Walking a three-helix minibinder across an RPN8/RPN11-family lid subunit, one step at a time

The target is a proteasome lid subunit of the RPN8/RPN11 family from Nitrobacteraceae, possibly one domain of a longer protein. The binder is a 68-residue minibinder.

Target sequence: MELILPRKITDLLRCELRGRRNEIGGVMVAEHVGGETFRIVELSVQRSGGTAMHFVRDPEQSKAFLSDFFARTGGDYRRFNYIGEWHSHPAFEVVPSRNDIQAMYQIVEDPEVGTNFAVLVIVRLLLRKSLQMSATLFRAGLSPESVVILVEGKKSGFLSRLRGLLPRILTIGRC
Starting binder: MSRERRRELMRERLKRLKELAKETGPARAILKAMRIFAFSLEALEAAVDVLEKKLERMKKSKGGGKRR

Backbone model:
């Protein structure tokens, strides 16, 4: 699986993470661009309810965001849909905690909704500049797998490959 | 409302969705997407809410319902 992060998404993350001591996060929505490649289109941003070590997603804020997104994309669920969750580790490695893993399996193993997979993206802003990221794929009954992150470069159409663990220095951020 | 309560309500909404899918394309699209993509409970709730709003607008465009 490959996950494309457009420049507008990495810019948003750098802006939202600056100066924060507590975890923030939300849900991710993506376009299926073909095969096992997905492009992140938008993120919800929940700025409250987290601690320095813990993030709890608000279901009502997430539902409101998803309802708006589905309406704006005309209900084209095969092309534009939920793909997973994200949150920050402001003081920790971008490695899923035991609680993070448990929460993701609660999503993909929910028998009523039939979720095939979900992705967790963990982010950290180092030195107010460097966006560090990881992406992990969860599927019911399967071990977690690393997702290849493709970050859009400074040049239009340039992508750089991440295996979800390497830090990346972005020299220009926007807020 | 608890997550278990929300699941129970969604189970009933899915029964109605399956019946609507025999008659409407938008309802079929949700069911087909459940076979291909991930739906969290919140995502499924959001998708069904959007469908219900579309159906309500369709009733208004047919000259207004008798339900007031």
């Amino acid at each position: 699986m490959e996950l494309i992060l457009p420049r507008k998404i990495t810019d948003l993350l750098r802006c939202e993470l600056r100066g924060r001591r507590n975890e923030i996060g939300g849900v991710m929505v993506a376009e299926h661009v073909g095969g096992e490649t997905f492009r992140i289109v938008e993120l919800s941003v929940q700025r409250s309810g987290g601690t320095a070590m813990h993030f709890v997603r608000d279901p009502e804020q997430s539902k409101a965001f998803l309802s708006d997104f589905f309406a704006r994309t005309g209900g084209d669920y095969r092309r534009f849909n939920y793909i997973g969750e994200w949150h920050s580790h402001p003081a920790f490695e971008v490695v899923p905690s035991r609680n993070d893993i448990q929460a993701m399996y609660q999503i993909v193993e929910d028998p009523e909704v039939g979720t095939n997979f979900a992705v967790l993206v963990i982010v950290r802003l180092l030195l107010r500049k460097s966006l560090q990221m990881s992406a992990t794929l969860f599927r019911a009954g399967l071990s977690p797998e690393s997702v290849v992150i493709l970050v859009e470069g400074k040049k239009s159409g340039f992508l750089s490959r991440l295996r979800g663990l390497l830090p990346r220095i972005l020299t220009i951020g926007r807020c | 409302m608890s997550r278990e309560r929300r699941r129970e309500l969604m189970r009933e909404r899915l029964k109605r969705l399956k019946e609507l899918a025999k008659e409407t394309g938008p309802a079929r699209a949700i069911l087909k997407a459940m076979r291909i993509f991930a739906f969290s409970l919140e995502a499924l709730e959001a998708a069904v809410d959007v469908l219900e709003k579309k159906l309500e607008r369709m009733k208004k465009s047919k000259g207004g319902g008798k339900r007031r």

No binding measurements support anything below: the structures and the outcomes are both computed.

The site combines a helical face (P59, S62, K63, L66, S67, F70), strand residues (H32, F38, N81, Y82, I83), and loops carrying Y77, R78, R79 and the stretch from D110 to F117. It is greasy in places and charged at its edges, with acids at D110 and E112 and bases at R57, K63 and R78.

In the starting model, binder helix 1 points R3, R7 and R11 at the target's acids. Helix 2 lays I30 and A33 on Y77, with K32 close to R78, a like-charge pairing. The loop after it puts F37 among H32, F38, R78 and N81. Helix 3 runs A46 and A47 along L66, S67, F70 and Y77, while E42 and D49 form salt bridges with R57 and K63. Each step below is compared with the parent, meaning the best design so far.

Step 1. S40P in the binder, when compared with the parent, produces tighter predicted binding, so it is carried forward. Position 40 is in the loop between helices 2 and 3, where the serine rests against the target's Y82. The proline touches the same tyrosine, so the local contact hardly changes. Elsewhere R3 and R7 lose their salt bridges with D110, while M10 reaches E112 and A38 reaches N116. One plausible reason for the gain is that proline restricts the backbone and may hold the loop ready to bind; the contact list alone doesn't explain it.

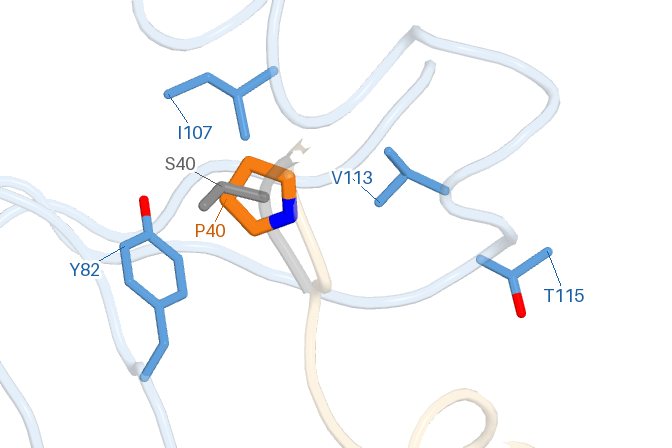
S40P in the binder loop, with the old side chain in gray, the new one in orange and target residues Y82, I107, V113 and T115 in blue. Only one of the repeated predictions is pictured each time, with dashes for its possible hydrogen bonds; the text follows the consensus of the predictions, so the two can differ.

Step 2. Here R11K on helix 1 together with V50D on helix 3 lowers predicted binding by a wide margin, and the parent stays. R11 lies along the target's E112, and the lysine does the same while keeping the positive charge. V50 sits against S67 and A71; the aspartate gives that up for a hydrogen bond to Y77. A likely problem is the charge placed where a nonpolar side chain had been, though the two mutations aren't separated here.

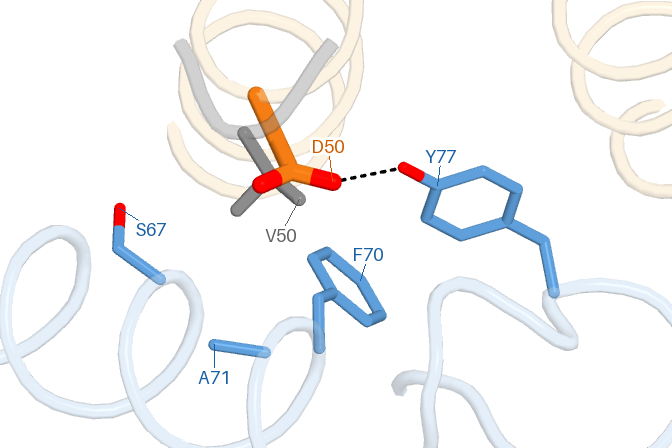
V50D on binder helix 3, shown with target residues S67, F70, A71 and Y77.

Step 3. The variant with A33V on helix 2 and F39P in the loop is predicted to bind the target far worse, so neither mutation is kept. In the parent, A33 rests on the target's Y77, and F39 touches Y77 and N81. The modelling finds no reliable placement for the double mutant, so there are no new contacts to read. F39P does remove an aromatic ring that was in contact, which may contribute, but the share owed to each mutation is unknown.

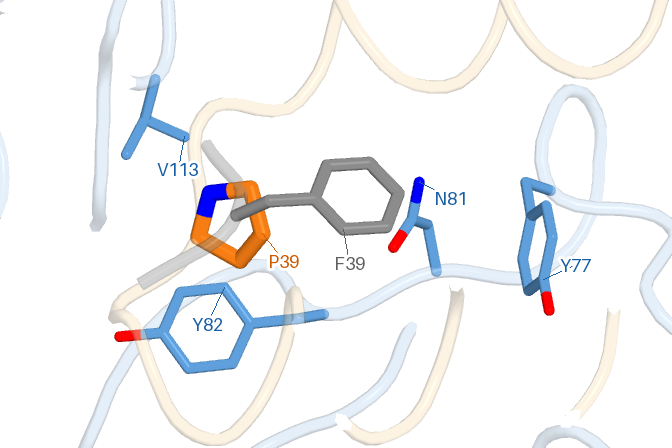
F39P in the binder loop, shown with target residues Y77, N81, Y82 and V113.

Step 4. Against the parent, the variant with I36M at the end of helix 2 and A47S on helix 3 loses on predicted affinity, and the parent is retained. I36 lies on the target's R78; M36 moves to F38 and adds a backbone hydrogen bond to N116. S47 keeps everything A47 had: contact with F70 and Y77, plus a backbone hydrogen bond to Y77. R7 even regains its salt bridge with D110, while F37 loses R78. Serine is more polar than alanine beside two aromatic rings, which may cost something, but the contacts don't settle the matter.

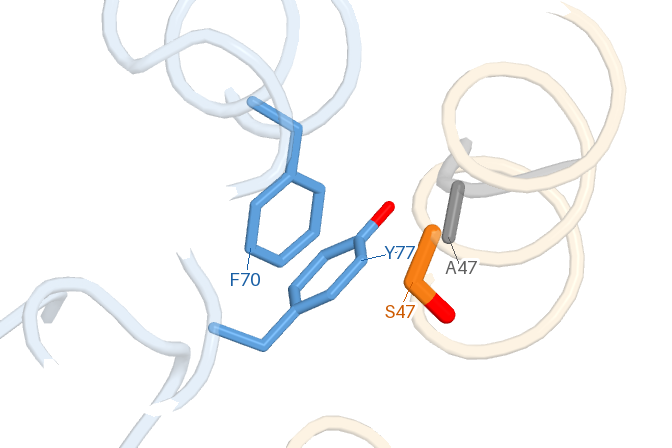
A47S on binder helix 3, shown with target residues F70 and Y77.

Step 5. A47Y in the binder, when compared with the parent, produces far looser predicted binding, so A47 stays. This is the helix 3 position facing the target's F70 and Y77, now tested alone. With tyrosine there, the model no longer gives a dependable pose, so the old contacts can't be compared with new ones. Size is the likely issue: a large, rigid ring replaces a single methyl group at a close-fitting spot.

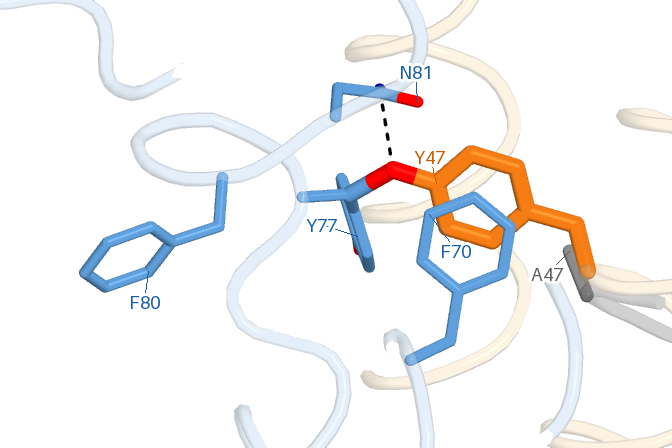
A47Y on binder helix 3, shown with target residues F70, Y77, F80 and N81.

Step 6. Here V50I lowers predicted binding, and the valine is kept. V50 is on helix 3, against the target's S67 and A71. Isoleucine stays nonpolar but touches F70 instead. Around it, R7 gains a salt bridge with D110, while M10 loses E112, A38 loses N116, and K32 comes back near the like-charged R78. The extra carbon may be slightly too much for this spot and shift the fit.

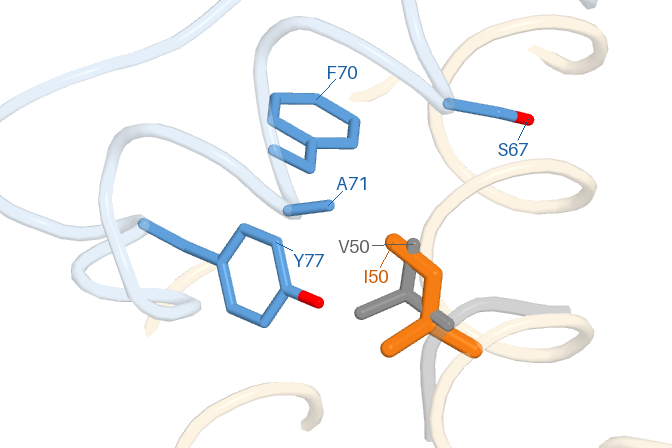
V50I on binder helix 3, shown with target residues S67, F70, A71 and Y77.

Step 7. The L14I variant is predicted to bind the target far worse, so L14 remains. This residue is on helix 1, where the leucine lies against the target's E112. Isoleucine, equally greasy but differently branched, scarcely reaches it. R7 gains a salt bridge with D110 and I36 a backbone hydrogen bond to N116, yet M10 and A38 lose their contacts with E112 and N116. The change in shape may matter, but these modest differences don't account for so large a drop.

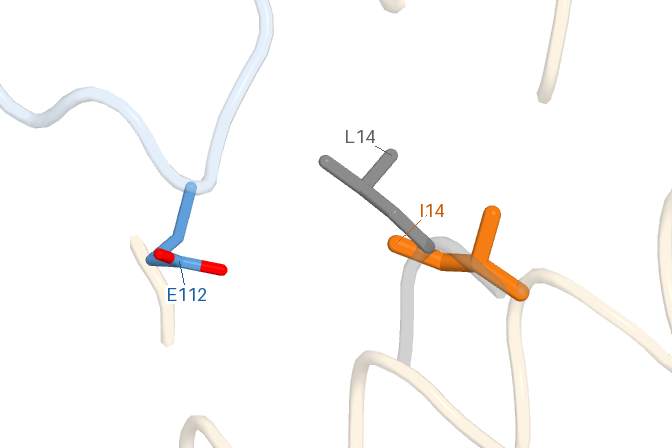
L14I on binder helix 1, shown with target residue E112.

Step 8. Against the parent, the variant carrying A43H and E45I, both on helix 3, loses heavily on predicted affinity and is dropped. A43 only grazes L66, F70 and Y82 on the target, while E45 lies along K63 and forms a salt bridge with it. The double mutant has no trustworthy pose. Isoleucine cannot replace the negative charge that paired with K63, which is one likely cost; the histidine's share can't be separated.

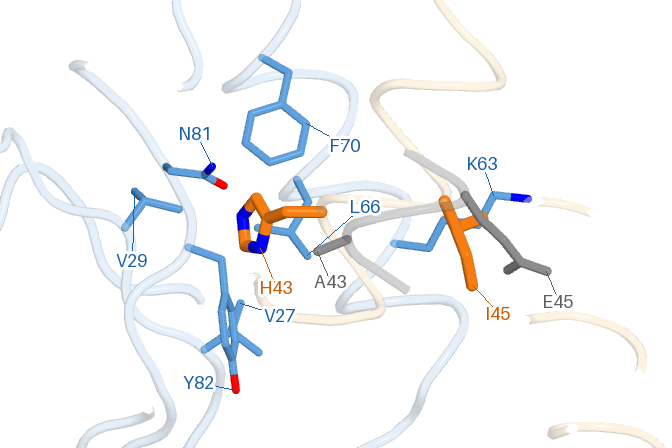
A43H and E45I laid onto the earlier design's pose, shown with target residues V27, V29, K63, L66, F70, N81 and Y82.

Step 9. P26Y with A38P in the binder, when compared with the parent, produces tighter predicted binding, and both mutations go forward. P26, at the helix 2 end away from the loop, has no steady contact with the target. Y26 lies against G75 and Y77, and its side chain hydrogen-bonds to the backbone of G74. In the loop, A38 touches N116, whereas P38 sits against Y82, I83 and F117. More nonpolar and aromatic contact probably helps, but this step doesn't say which mutation matters more.

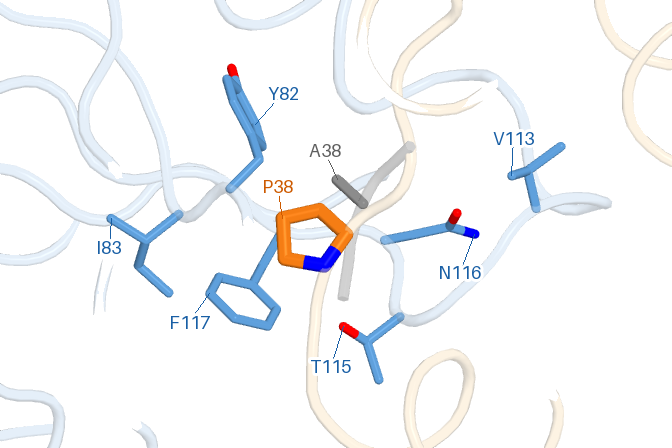
A38P in the binder loop, shown with target residues Y82, I83, V113, T115, N116 and F117.

Step 10. Here F39W in the loop plus A47Y on helix 3 lowers predicted binding by a wide margin, so the parent is unchanged. F39 touches the target's N81 and V113; W39 keeps V113 and adds N116, including a backbone hydrogen bond. Y47 still meets F70 and Y77 and gains a hydrogen bond to N81. Meanwhile Y26 loses all its contacts with G74, G75 and Y77. Two bulkier side chains may force the binder to shift, outweighing the local gains, though their effects remain tangled.

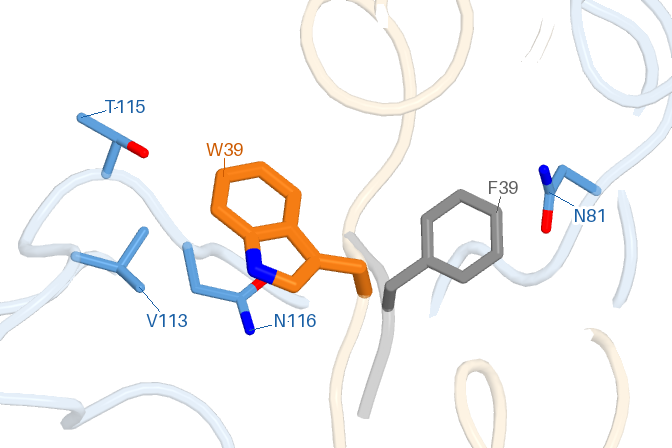
F39W in the binder loop, shown with target residues N81, V113, T115 and N116.

Step 11. The P38A variant is predicted to bind the target far worse, so P38 is retained. This tests the loop proline by itself. P38 rests against the target's Y82, I83 and F117, while alanine keeps only Y82. Next door, F37 loses I83 and its backbone hydrogen bond to T115, and F39 loses V113. Alanine is smaller and leaves the backbone freer, so both lost contact and a looser loop are reasonable suspects.

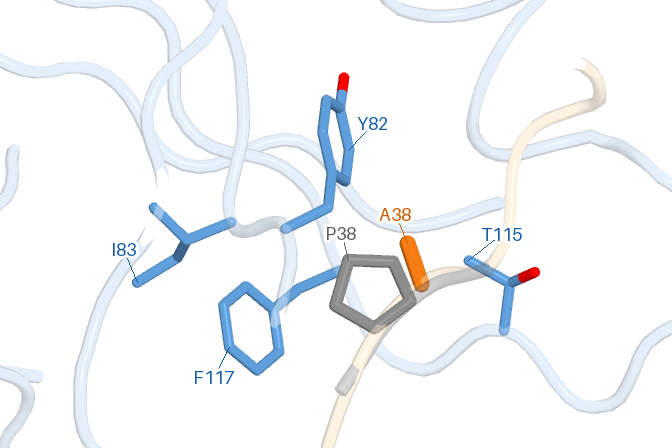
P38A in the binder loop, shown with target residues Y82, I83, T115 and F117.

Step 12. Against the parent, the variant with L14E on helix 1 and F37L in the loop loses heavily on predicted affinity, and neither is kept. L14 makes only light contact with E112 and V113. F37 is far more engaged, touching A30, H32, F38, R78, R79, N81 and I83 and hydrogen-bonding to T115 through its backbone. No credible pose emerges for the double mutant. L14E puts a negative charge near E112, and F37L removes an aromatic ring from a crowded pocket; either could hurt.

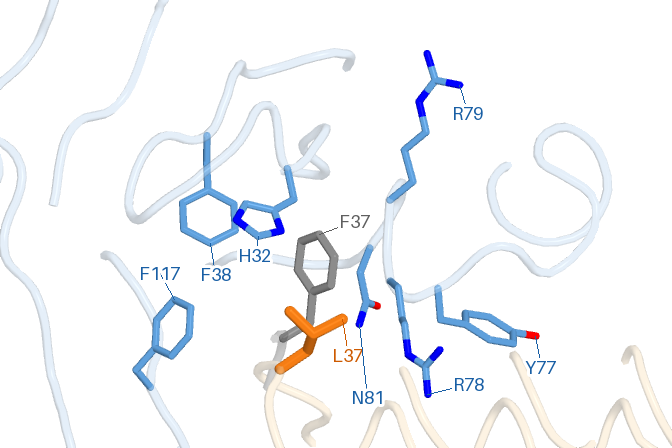
F37L in the binder loop, shown with target residues H32, F38, Y77, R78, R79, N81 and F117.

Step 13. K32E with M34L, both on helix 2, produces roughly equivalent predicted binding when compared with the parent, so the parent stays as it is. K32 lies along R78 despite the matching charge; E32 keeps that contact and turns it into a salt bridge. M34 sits on G114 with a backbone hydrogen bond to T115, whereas L34 only brushes V113 and G114 and loses that bond. The better charge pairing may be offset by what is lost around position 34.

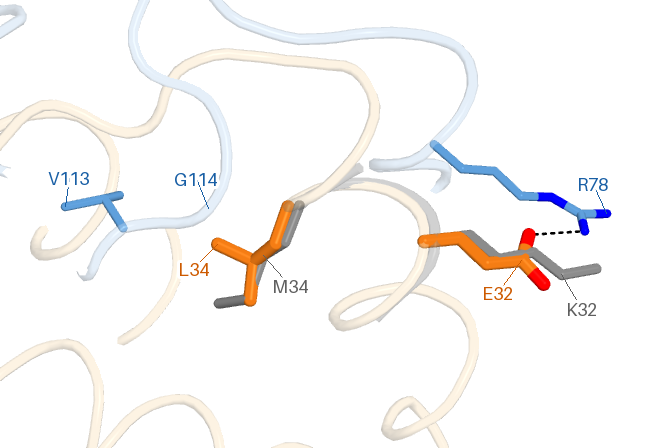
M34L and K32E on binder helix 2, shown with target residues R78, V113 and G114.

Step 14. Here A47M raises predicted binding, and the methionine is carried forward. On helix 3, M47 meets the same two target residues as A47, F70 and Y77. The only listed change elsewhere is that F39 lets go of N81. Methionine is long, flexible and nonpolar, so it probably covers more of the two rings without the rigid bulk of tyrosine.

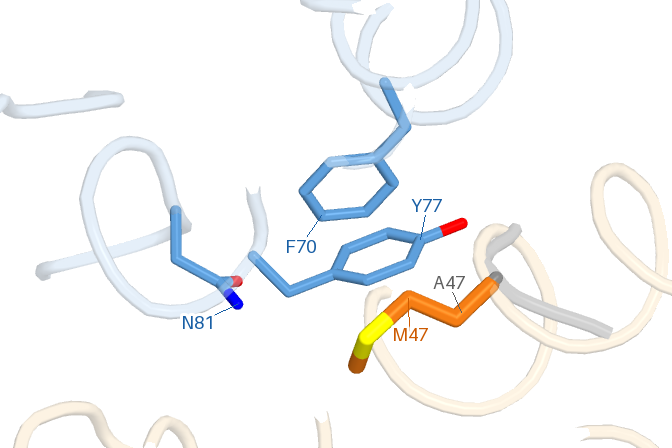
A47M on binder helix 3, shown with target residues F70, Y77 and N81.

Step 15. The variant with K32D on helix 2 and F39H in the loop is predicted to bind the target better, and both mutations are carried forward. K32 is again the lysine beside R78; D32 stays in contact and forms a salt bridge. F39 touches V113, while H39 moves to T115, with hydrogen bonds from both its backbone and its side chain. M34 and R35 also gain backbone hydrogen bonds to N116, though Y26 loses G75. Opposite charges at R78 are a sensible reason for part of the gain, but the histidine's share isn't isolated.

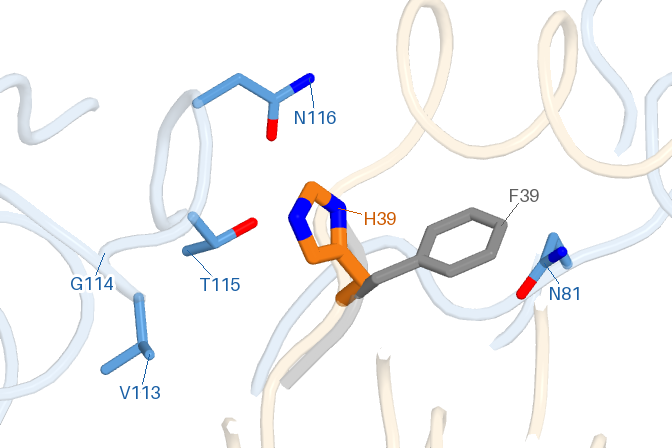
F39H in the binder loop, shown with target residues N81, V113, G114, T115 and N116.

Step 16. Against the parent, the A46N variant loses heavily on predicted affinity, so A46 stays. A46 lies on helix 3 against the target's L66, S67 and F70. N46 touches all three and adds a side-chain hydrogen bond to the backbone of S67. Elsewhere, H39 loses its side-chain hydrogen bond to T115, E42 loses P59 and E45 loses K63. A larger, polar group in a tight, largely nonpolar spot probably costs more than its new bond returns.

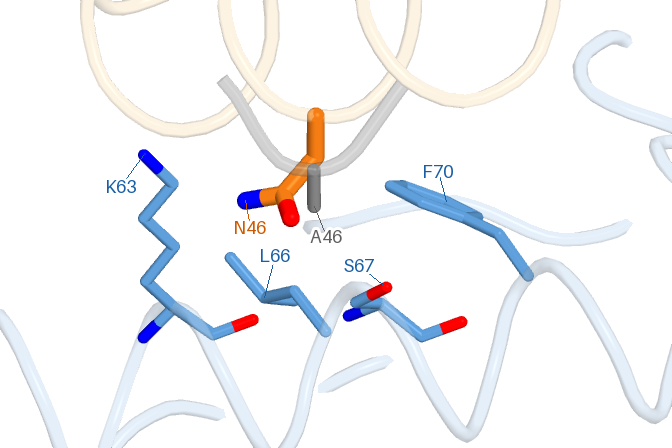
A46N on binder helix 3, shown with target residues K63, L66, S67 and F70.

The best design is therefore the parent from step 15, carrying P26Y, K32D, A38P, F39H, S40P and A47M. It is predicted to bind far better than the starting design, with a confidently modelled interface.

Final binder: MSRERRRELMRERLKRLKELAKETGYARAILDAMRIFPHPLEALEAMVDVLEKKLERMKKSKGGGKRR

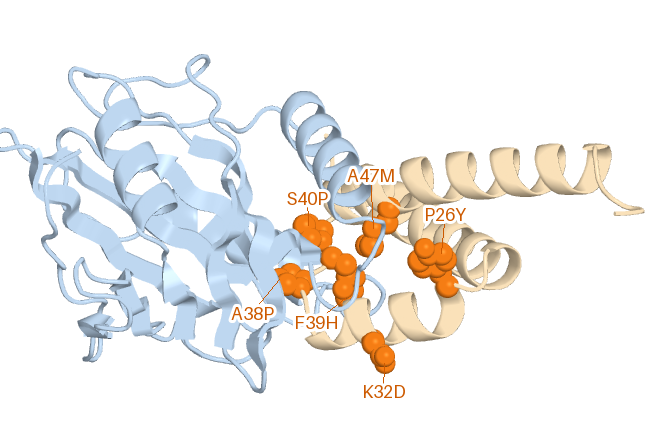
The whole final complex, with the target in pale blue, the binder in pale orange and the side chains that differ from the start as orange spheres.

What this target wants, as far as the predictions go, is a well-shaped loop between two helices that fit closely. In the loop, they favor proline at 38, the best-supported choice because reverting it alone hurts badly, and proline at 40. Phenylalanine at 37 fills the pocket around H32, F38, R78 and N81; leucine there failed only alongside L14E, so that lesson is tentative. Histidine at 39 suits T115, but it arrived with K32D.

On helix 3, position 47 wants a flexible, nonpolar side chain against F70 and Y77: methionine improves on alanine, and tyrosine alone does badly. Position 46 should stay small and nonpolar, and valine at 50 is preferred to isoleucine. Acids at 42, 45 and 49 match the bases R57 and K63. On helix 2, an acid at 32 suits R78, though neither acid was tested alone, and Y26 adds contact near Y77. On helix 1, arginines at 3, 7 and 11 suit the target's cluster of acids, E109, D110 and E112, and L14 is best left alone even though its contacts don't show why.

The things to avoid are bulk or polarity where helix 3 fits tightly, and trusting a new hydrogen bond by itself: several variants gain one and are still predicted to bind worse.